Student: The target is the hydrogenase maturation factor HypA from Piscirickettsiaceae: MHEYSIVQALIEQCESLAQEHRACQVSKVSVKVGQLSGVEPYLLQTAFEAFKKTSEVCRRAELDMQIQAVEVFCLGCGETNRLSEHHYVCPACQSDRVTITDGKEMFLMQLEMA

The starting design is a 64-residue minibinder: KKKILFFFLPLFPGSGGAVRRLAEKLRREYLEAAKSADDSDAYEIAQRYQKKFKEEKREILLRQ

Modelled complex:
């Protein structure tokens, strides 16, 4: 499953960062999940709960997810706006000259360790 | 002994190389800026770098 592979990579990254910073335990993993990333938040959470138990470093970690709406920059008026995934025009000026500036990726944003 | 680290690390392919390089650069700068800070100062510094990442990422994407 797509989310299972992502969680395996996430846990490996968390273990590597914990080792780099000489921490024994990860307590909180904060991710930002773009609405256009193709990642299903429920499946990601379920996979995290299952796979964290195979990691001594991450077994007590909590996953914190921020769902990121699509954000665009309007070349017509210079405003930044959030959009639904079905509507790619500037809500302020109705221009279709918009560039997606957030909401396409998934990021590891924060790690709390001890 | 507790540590809080702030990242902008893409977790799968989908980010361009320039965005990934920006994220790595800003993470290193954040870690240097925050290495002597207490936890509350580290949060404030992290918020500055999160804003900086968002702004500079936008500039990269608009140049394309």
């Amino acid at each position: 499953m797509h989310e299972y592979s992502i969680v395996q990579a996430l846990i490996e990254q968390c273990e590597s960062l914990a080792q780099e910073h000489r921490a024994c335990q990860v307590s909180k993993v904060s991710v930002k999940v773009g609405q256009l990333s193709g990642v299903e938040p429920y499946l990601l959470q379920t996979a995290f709960e299952a796979f964290k138990k195979t990691s001594e470093v991450c077994r007590r970690a909590e996953l914190d997810m921020q769902i990121q709406a699509v954000e665009v920059f309007c070349l017509g008026c210079g405003e930044t706006n959030r959009l639904s995934e079905h509507h790619y025009v500037c809500p302020a000026c109705q221009s279709d000259r918009v560039t997606i500036t957030d909401g396409k990726e998934m990021f590891l944003m924060q790690l709390e360790m001890a | 002994k507790k540590k809080i680290l702030f990242f902008f690390l893409p977790l799968f392919p989908g980010s361009g190389g320039a965005v990934r390089r920006l994220a790595e650069k800003l993470r290193r700068e954040y870690l240097e800026a925050a290495k002597s800070a207490d936890d509350s100062d580290a949060y404030e510094i992290a918020q500055r770098y999160q804003k900086k990442f968002k702004e500079e990422k936008r500039e990269i994407l608009l140049r394309q």

How does it sit?

Tutor: Every structure and outcome here is a model's prediction, not a measurement. The binder's extended N-terminal stretch pairs through backbone hydrogen bonds with the target strand running from M106 to M113. Binder L5, F7, L9 and F12 also reach the target's helices, while the binder's second helix covers target F107, T101 and F73.

Student: The first round makes the binder mutations F6→Y and E56→R. What happens?

Tutor: Predicted binding stays about the same, so the start remains the running best. Either ring at position 6 rests against target Q110, and neither residue at 56 holds a steady contact.

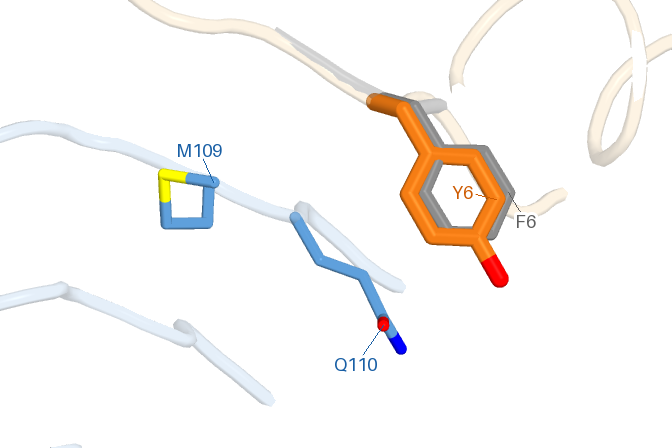
F6→Y beside target M109 and Q110, with the old side chain gray, the new one orange and target residues blue. Throughout, dashed lines are the polar contacts of just the one model drawn; the text goes by what most predictions agree on, which may be fewer bonds.

Student: What about I4→V, L5→P and K54→E?

Tutor: They are predicted to destabilize the complex and are dropped. With no reliable pose, only the old contacts offer clues. Binder I4 lies against target Q110, L5 hydrogen-bonds to target L111, and K54 pairs with target E71. Proline lacks the backbone NH used in strand pairing, and glutamate could repel E71, but the effects can't be separated.

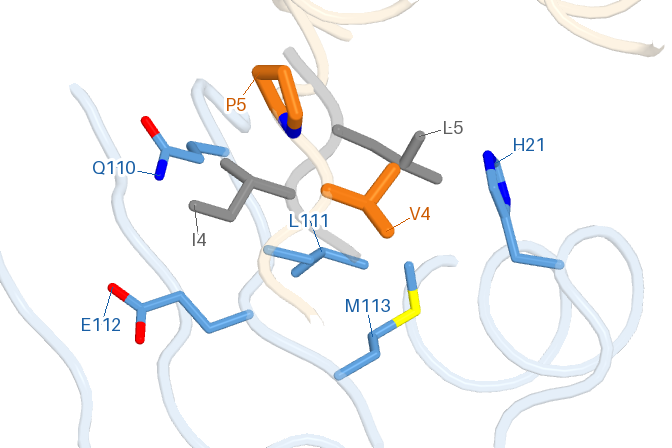
I4→V and L5→P near target H21, Q110, L111 and M113.

Student: And L5→I with Q47→E?

Tutor: The predictions show little change, and the running best stands. Isoleucine only grazes the target strand, whereas leucine nestles against target H21 and M113, so this position seems to have some leeway. Position 47 has no lasting contact either way.

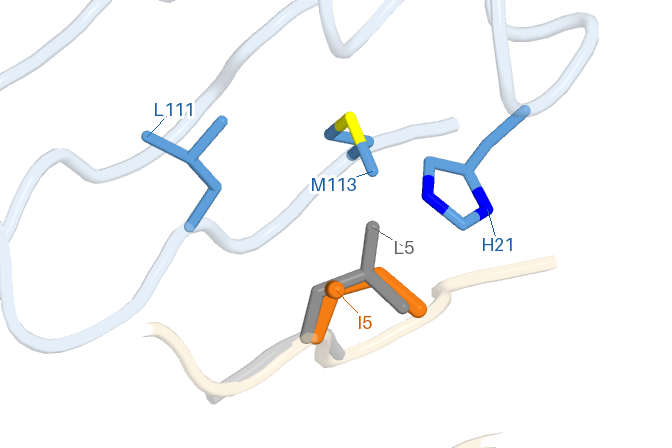
L5→I beside target H21, L111 and M113.

Student: How do F6→Y, F8→Q and R27→P fare?

Tutor: That design is predicted to bind worse and is set aside. No dependable pose emerges. Glutamine may be a poor substitute for F8 against the nonpolar target M109, and proline could disrupt the binder's first helix. F6→Y, tolerated earlier, is a less likely cause.

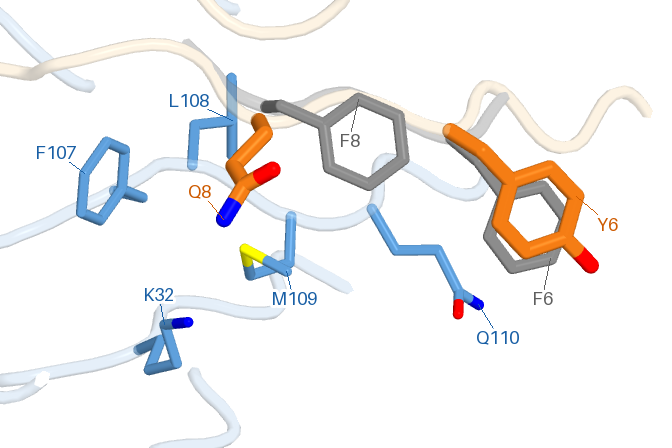
F8→Q and F6→Y near target K32, F107, M109 and Q110.

Student: Suppose we take L5→M, F7→S, F12→E and R27→Y.

Tutor: Predicted binding is essentially level, so none carries forward. Methionine keeps leucine's contacts. Binder S7 gives up target L17 but hydrogen-bonds to the backbone of target L108. Binder E12 leaves target I6 and V39 while bonding to the backbone of target M106. Binder Y27 now reaches L17, so gains may offset losses.

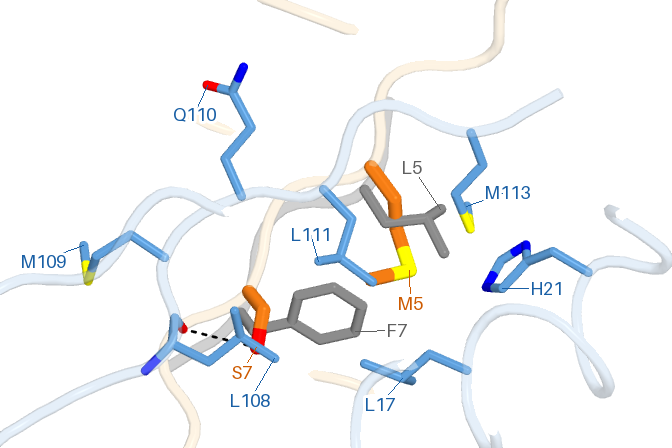
L5→M and F7→S among target L17, H21, L108, M109 and M113.

Student: What comes of F6→Y with P10→L?

Tutor: The pair is predicted to stabilize the complex and becomes the running best. Binder Y6 still meets target Q110. Leucine at 10 keeps proline's contact with target F107 and adds E105, while binder F12 gains a backbone bond to target M106. Since F6→Y made little difference in the first round, P10→L is the likelier contributor, perhaps because leucine fits a strand more readily.

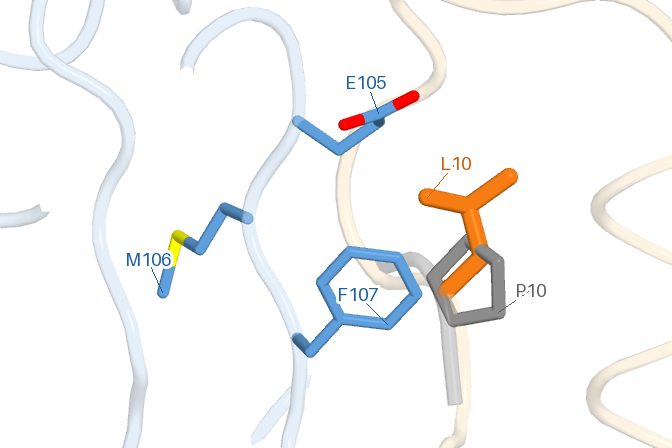
P10→L beside target E105, M106 and F107.

Student: From there, L5→Y and L9→I?

Tutor: They leave predicted binding roughly unchanged and aren't kept. Tyrosine takes over leucine's contacts with target H21 and M113. Isoleucine retains target Q13 and L108 and adds L17, but binder F7 slips off L108 and binder F12 off target I6.

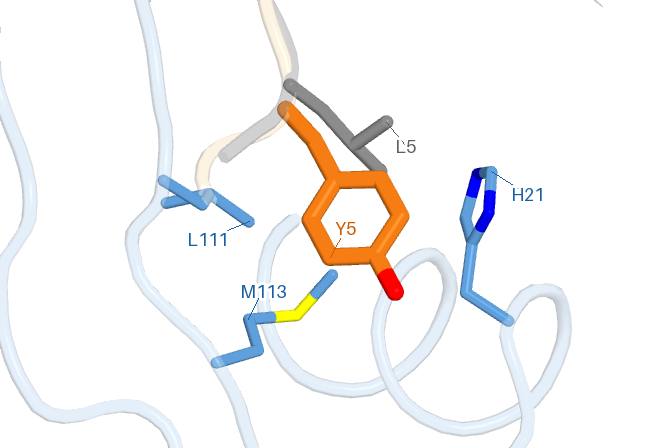
L5→Y beside target H21, L111 and M113.

Student: And L5→Y and L9→I together with F12→Y and G14→K?

Tutor: This combination is predicted to bind far better, and all four enter the running best. Binder Y12 stays against target H2 and I6, trading S37 for V39. Binder K14 has no steady partner, where glycine merely brushed target K104 and E105. The previous round points to these two additions, perhaps in concert with the others. Replacing glycine could stiffen the loop, but the contacts don't explain so large a gain.

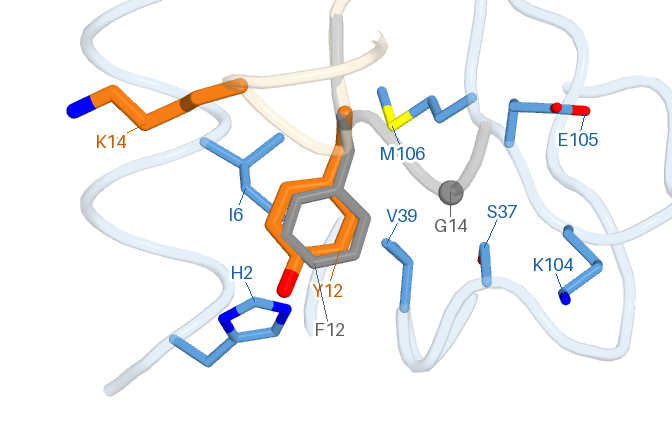
F12→Y and G14→K near target H2, I6, S37, V39, K104 and E105.

Student: What do K3→E, F8→I and A23→Q do?

Tutor: They are predicted to destabilize the complex severely, so we discard them. Position 3 keeps its backbone bond to target M113, position 8 shifts from target M109 to F107, and position 23 has no stable contact. Glutamate near the acidic target E112 might be unfavorable, though these modest contact changes leave the loss unexplained.

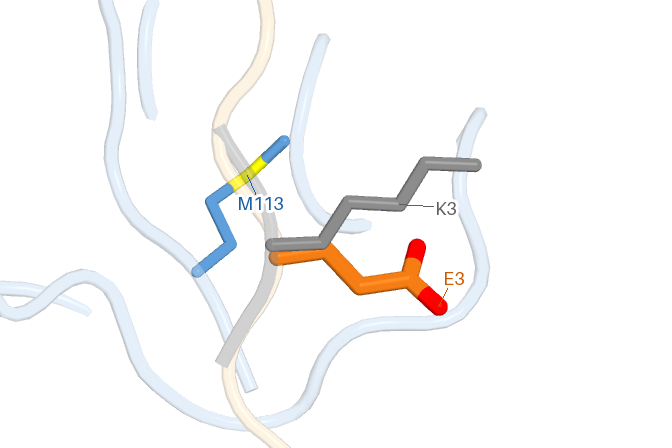
K3→E beside target M113.

Student: How about L61→F and L62→H?

Tutor: The binder is predicted to bind worse, and the running best holds. Position 61 moves from target T101 to T99. Leucine at 62 covers target F73 and T99, whereas histidine just skims target L75. A more polar ring may suit that patch less well, although either mutation could be responsible.

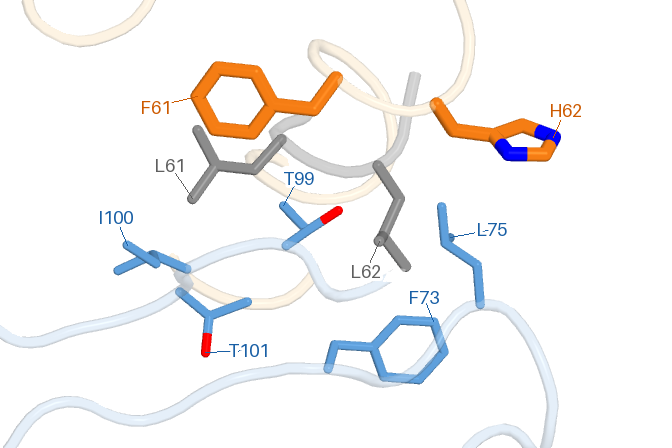
L61→F and L62→H near target F73, L75, T99 and T101.

Student: Then A46→R with F53→Y?

Tutor: Together they are predicted to stabilize the complex, giving a new running best. Alanine at 46 has no steady contact, but the long arginine lies along target M109 and hydrogen-bonds to its backbone. Tyrosine keeps the ring against target F107 and adds a hydrogen bond to target E105. Either could account for the gain.

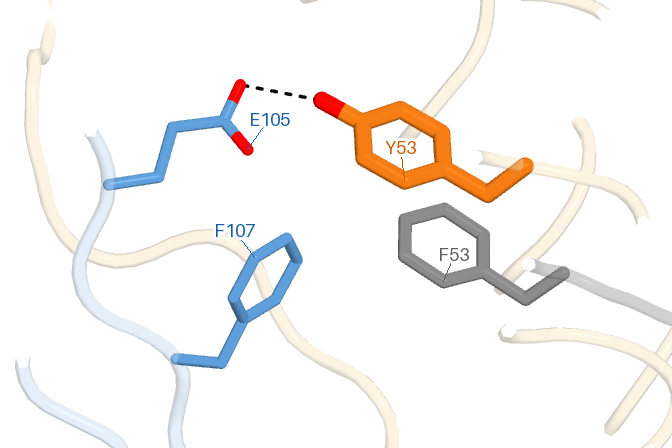
F53→Y beside target E105 and F107.

Student: What about F8→L, P13→S and K54→L?

Tutor: This version is predicted to bind better, and all three carry forward. Binder L8 spans target F107 and M109, where phenylalanine now meets only F107. Binder S13 adds a hydrogen bond to target E105 that proline cannot make, although binder Y53 loses its own. Leucine at 54 stays against target D102, surrendering salt bridges to target E71 and D102 but removing a positive charge near target K32. Binder K14 also gains a backbone bond to target K104. No single mutation can claim the improvement.

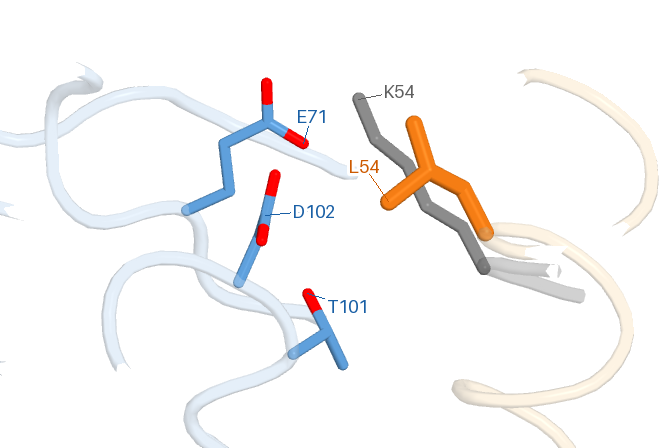
K54→L near target E71, T101 and D102.

Student: Consider R46→L, R58→H, L61→Q and L62→Y.

Tutor: A much less stable complex is predicted, so they are left behind. Binder L46 still touches target M109 but loses the hydrogen bond. Binder H58 bonds to target T99 yet leaves F73, Q61 lets go of target T101, and Y62 shifts from F73 and T99 to target L75. The second helix plausibly loses its grip in several places.

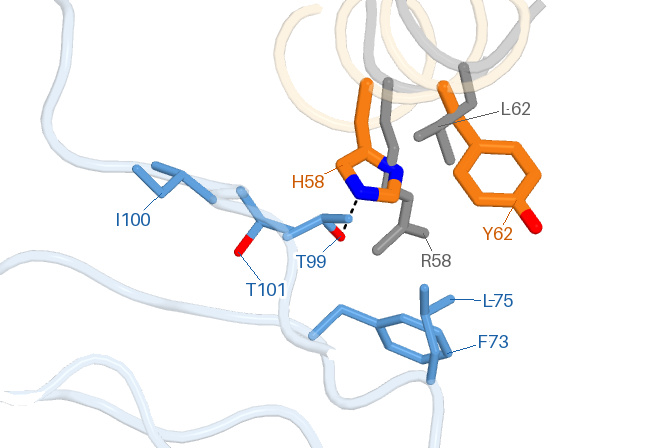
R58→H and L62→Y near target F73, L75, T99 and T101, with the old binder laid onto the new pose.

Student: And I4→T with K14→Q?

Tutor: Predicted stability hardly moves, and the running best stays. Threonine meets target Q110 as isoleucine does. Glutamine preserves lysine's contacts with target S37 and K104 and adds a hydrogen bond to the S37 backbone, suggesting that position 14 doesn't need a charge.

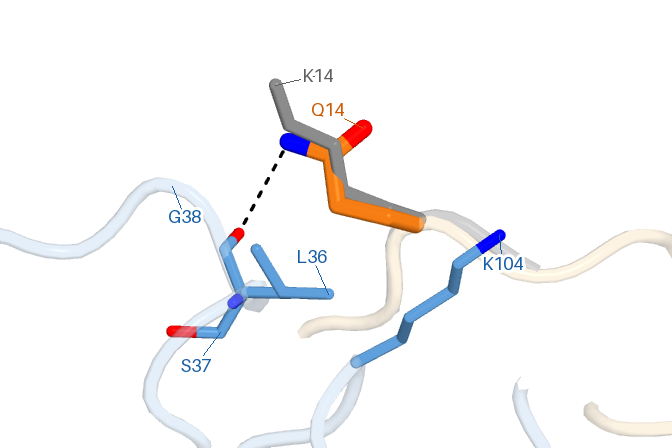
K14→Q near target L36, S37, G38 and K104.

Student: What follows from L8→F, S15→Y, D41→E and R46→S?

Tutor: They are predicted to destabilize the complex greatly, and none is retained. Binder F8 and S46 both lose target M109. Tyrosine at 15 leans on target K104 and E105 but forfeits serine's hydrogen bond to E105, and binder S13 loses its bond too. Position 41 stays out of steady contact. Weaker holds on M109 and E105 may both matter.

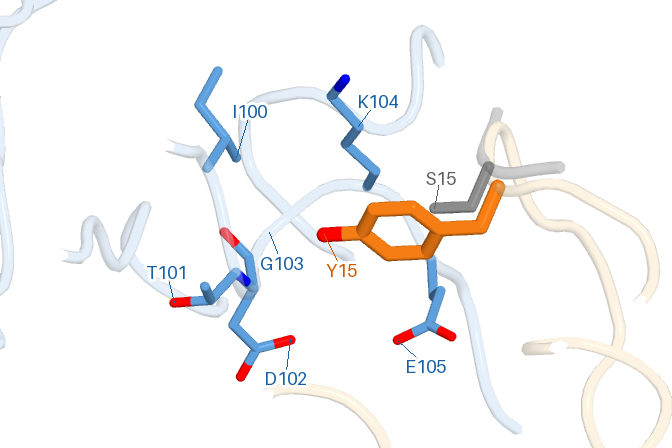
S15→Y near target D102, K104 and E105.

Student: How about Y5→R, I9→Q and R46→S?

Tutor: That design is predicted to bind far worse, leaving the running best in place. Arginine at 5 keeps tyrosine's contacts. Glutamine at 9 hydrogen-bonds to target Q13 but stops packing against target L108, and serine at 46 again misses target M109. Every round that replaces binder R46 fares much worse, which suggests it matters, though it never changes alone.

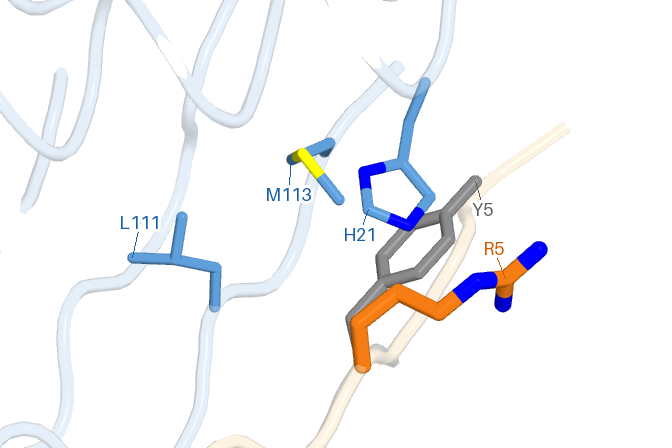
Y5→R beside target H21, L111 and M113.

Student: Which design is best overall?

Tutor: The one from the round introducing F8→L, P13→S and K54→L. It is predicted to bind far better than the start, with a confidently modelled interface. Its sequence is: KKKIYYFLILLYSKSGGAVRRLAEKLRREYLEAAKSADDSDAYEIRQRYQKKYLEEKREILLRQ

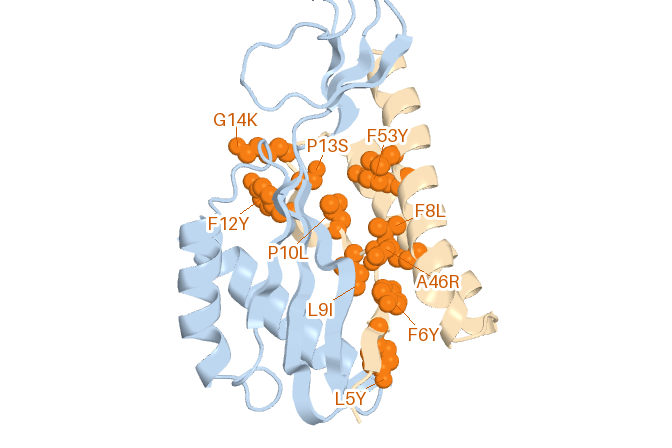
The whole final complex, with the target pale blue, the binder pale orange and side chains that differ from the start as orange spheres.

Student: So what does this target want from a binder?

Tutor: The predictions favor continuous backbone pairing along target K104 to M113, supported by nonpolar side chains at binder positions 8 to 11 around target F107, L108 and M109. Binder position 5 accepts several sizeable, uncharged residues near target H21. The best design has tyrosine at 12 against the target's first helix, and serines at 13 and 15 bonding to target E105.

On the binder's second helix, the predictions favor arginine at 46 reaching target M109, an aromatic ring at 53 over target F107, and keeping R58, L61 and L62 against the patch around target F73 and T101.

Since the mutations come in groups, the cautions are inferences: avoid proline in the pairing strand, polar replacements at binder positions 9, 61 and 62, and shortening the side chain at 46.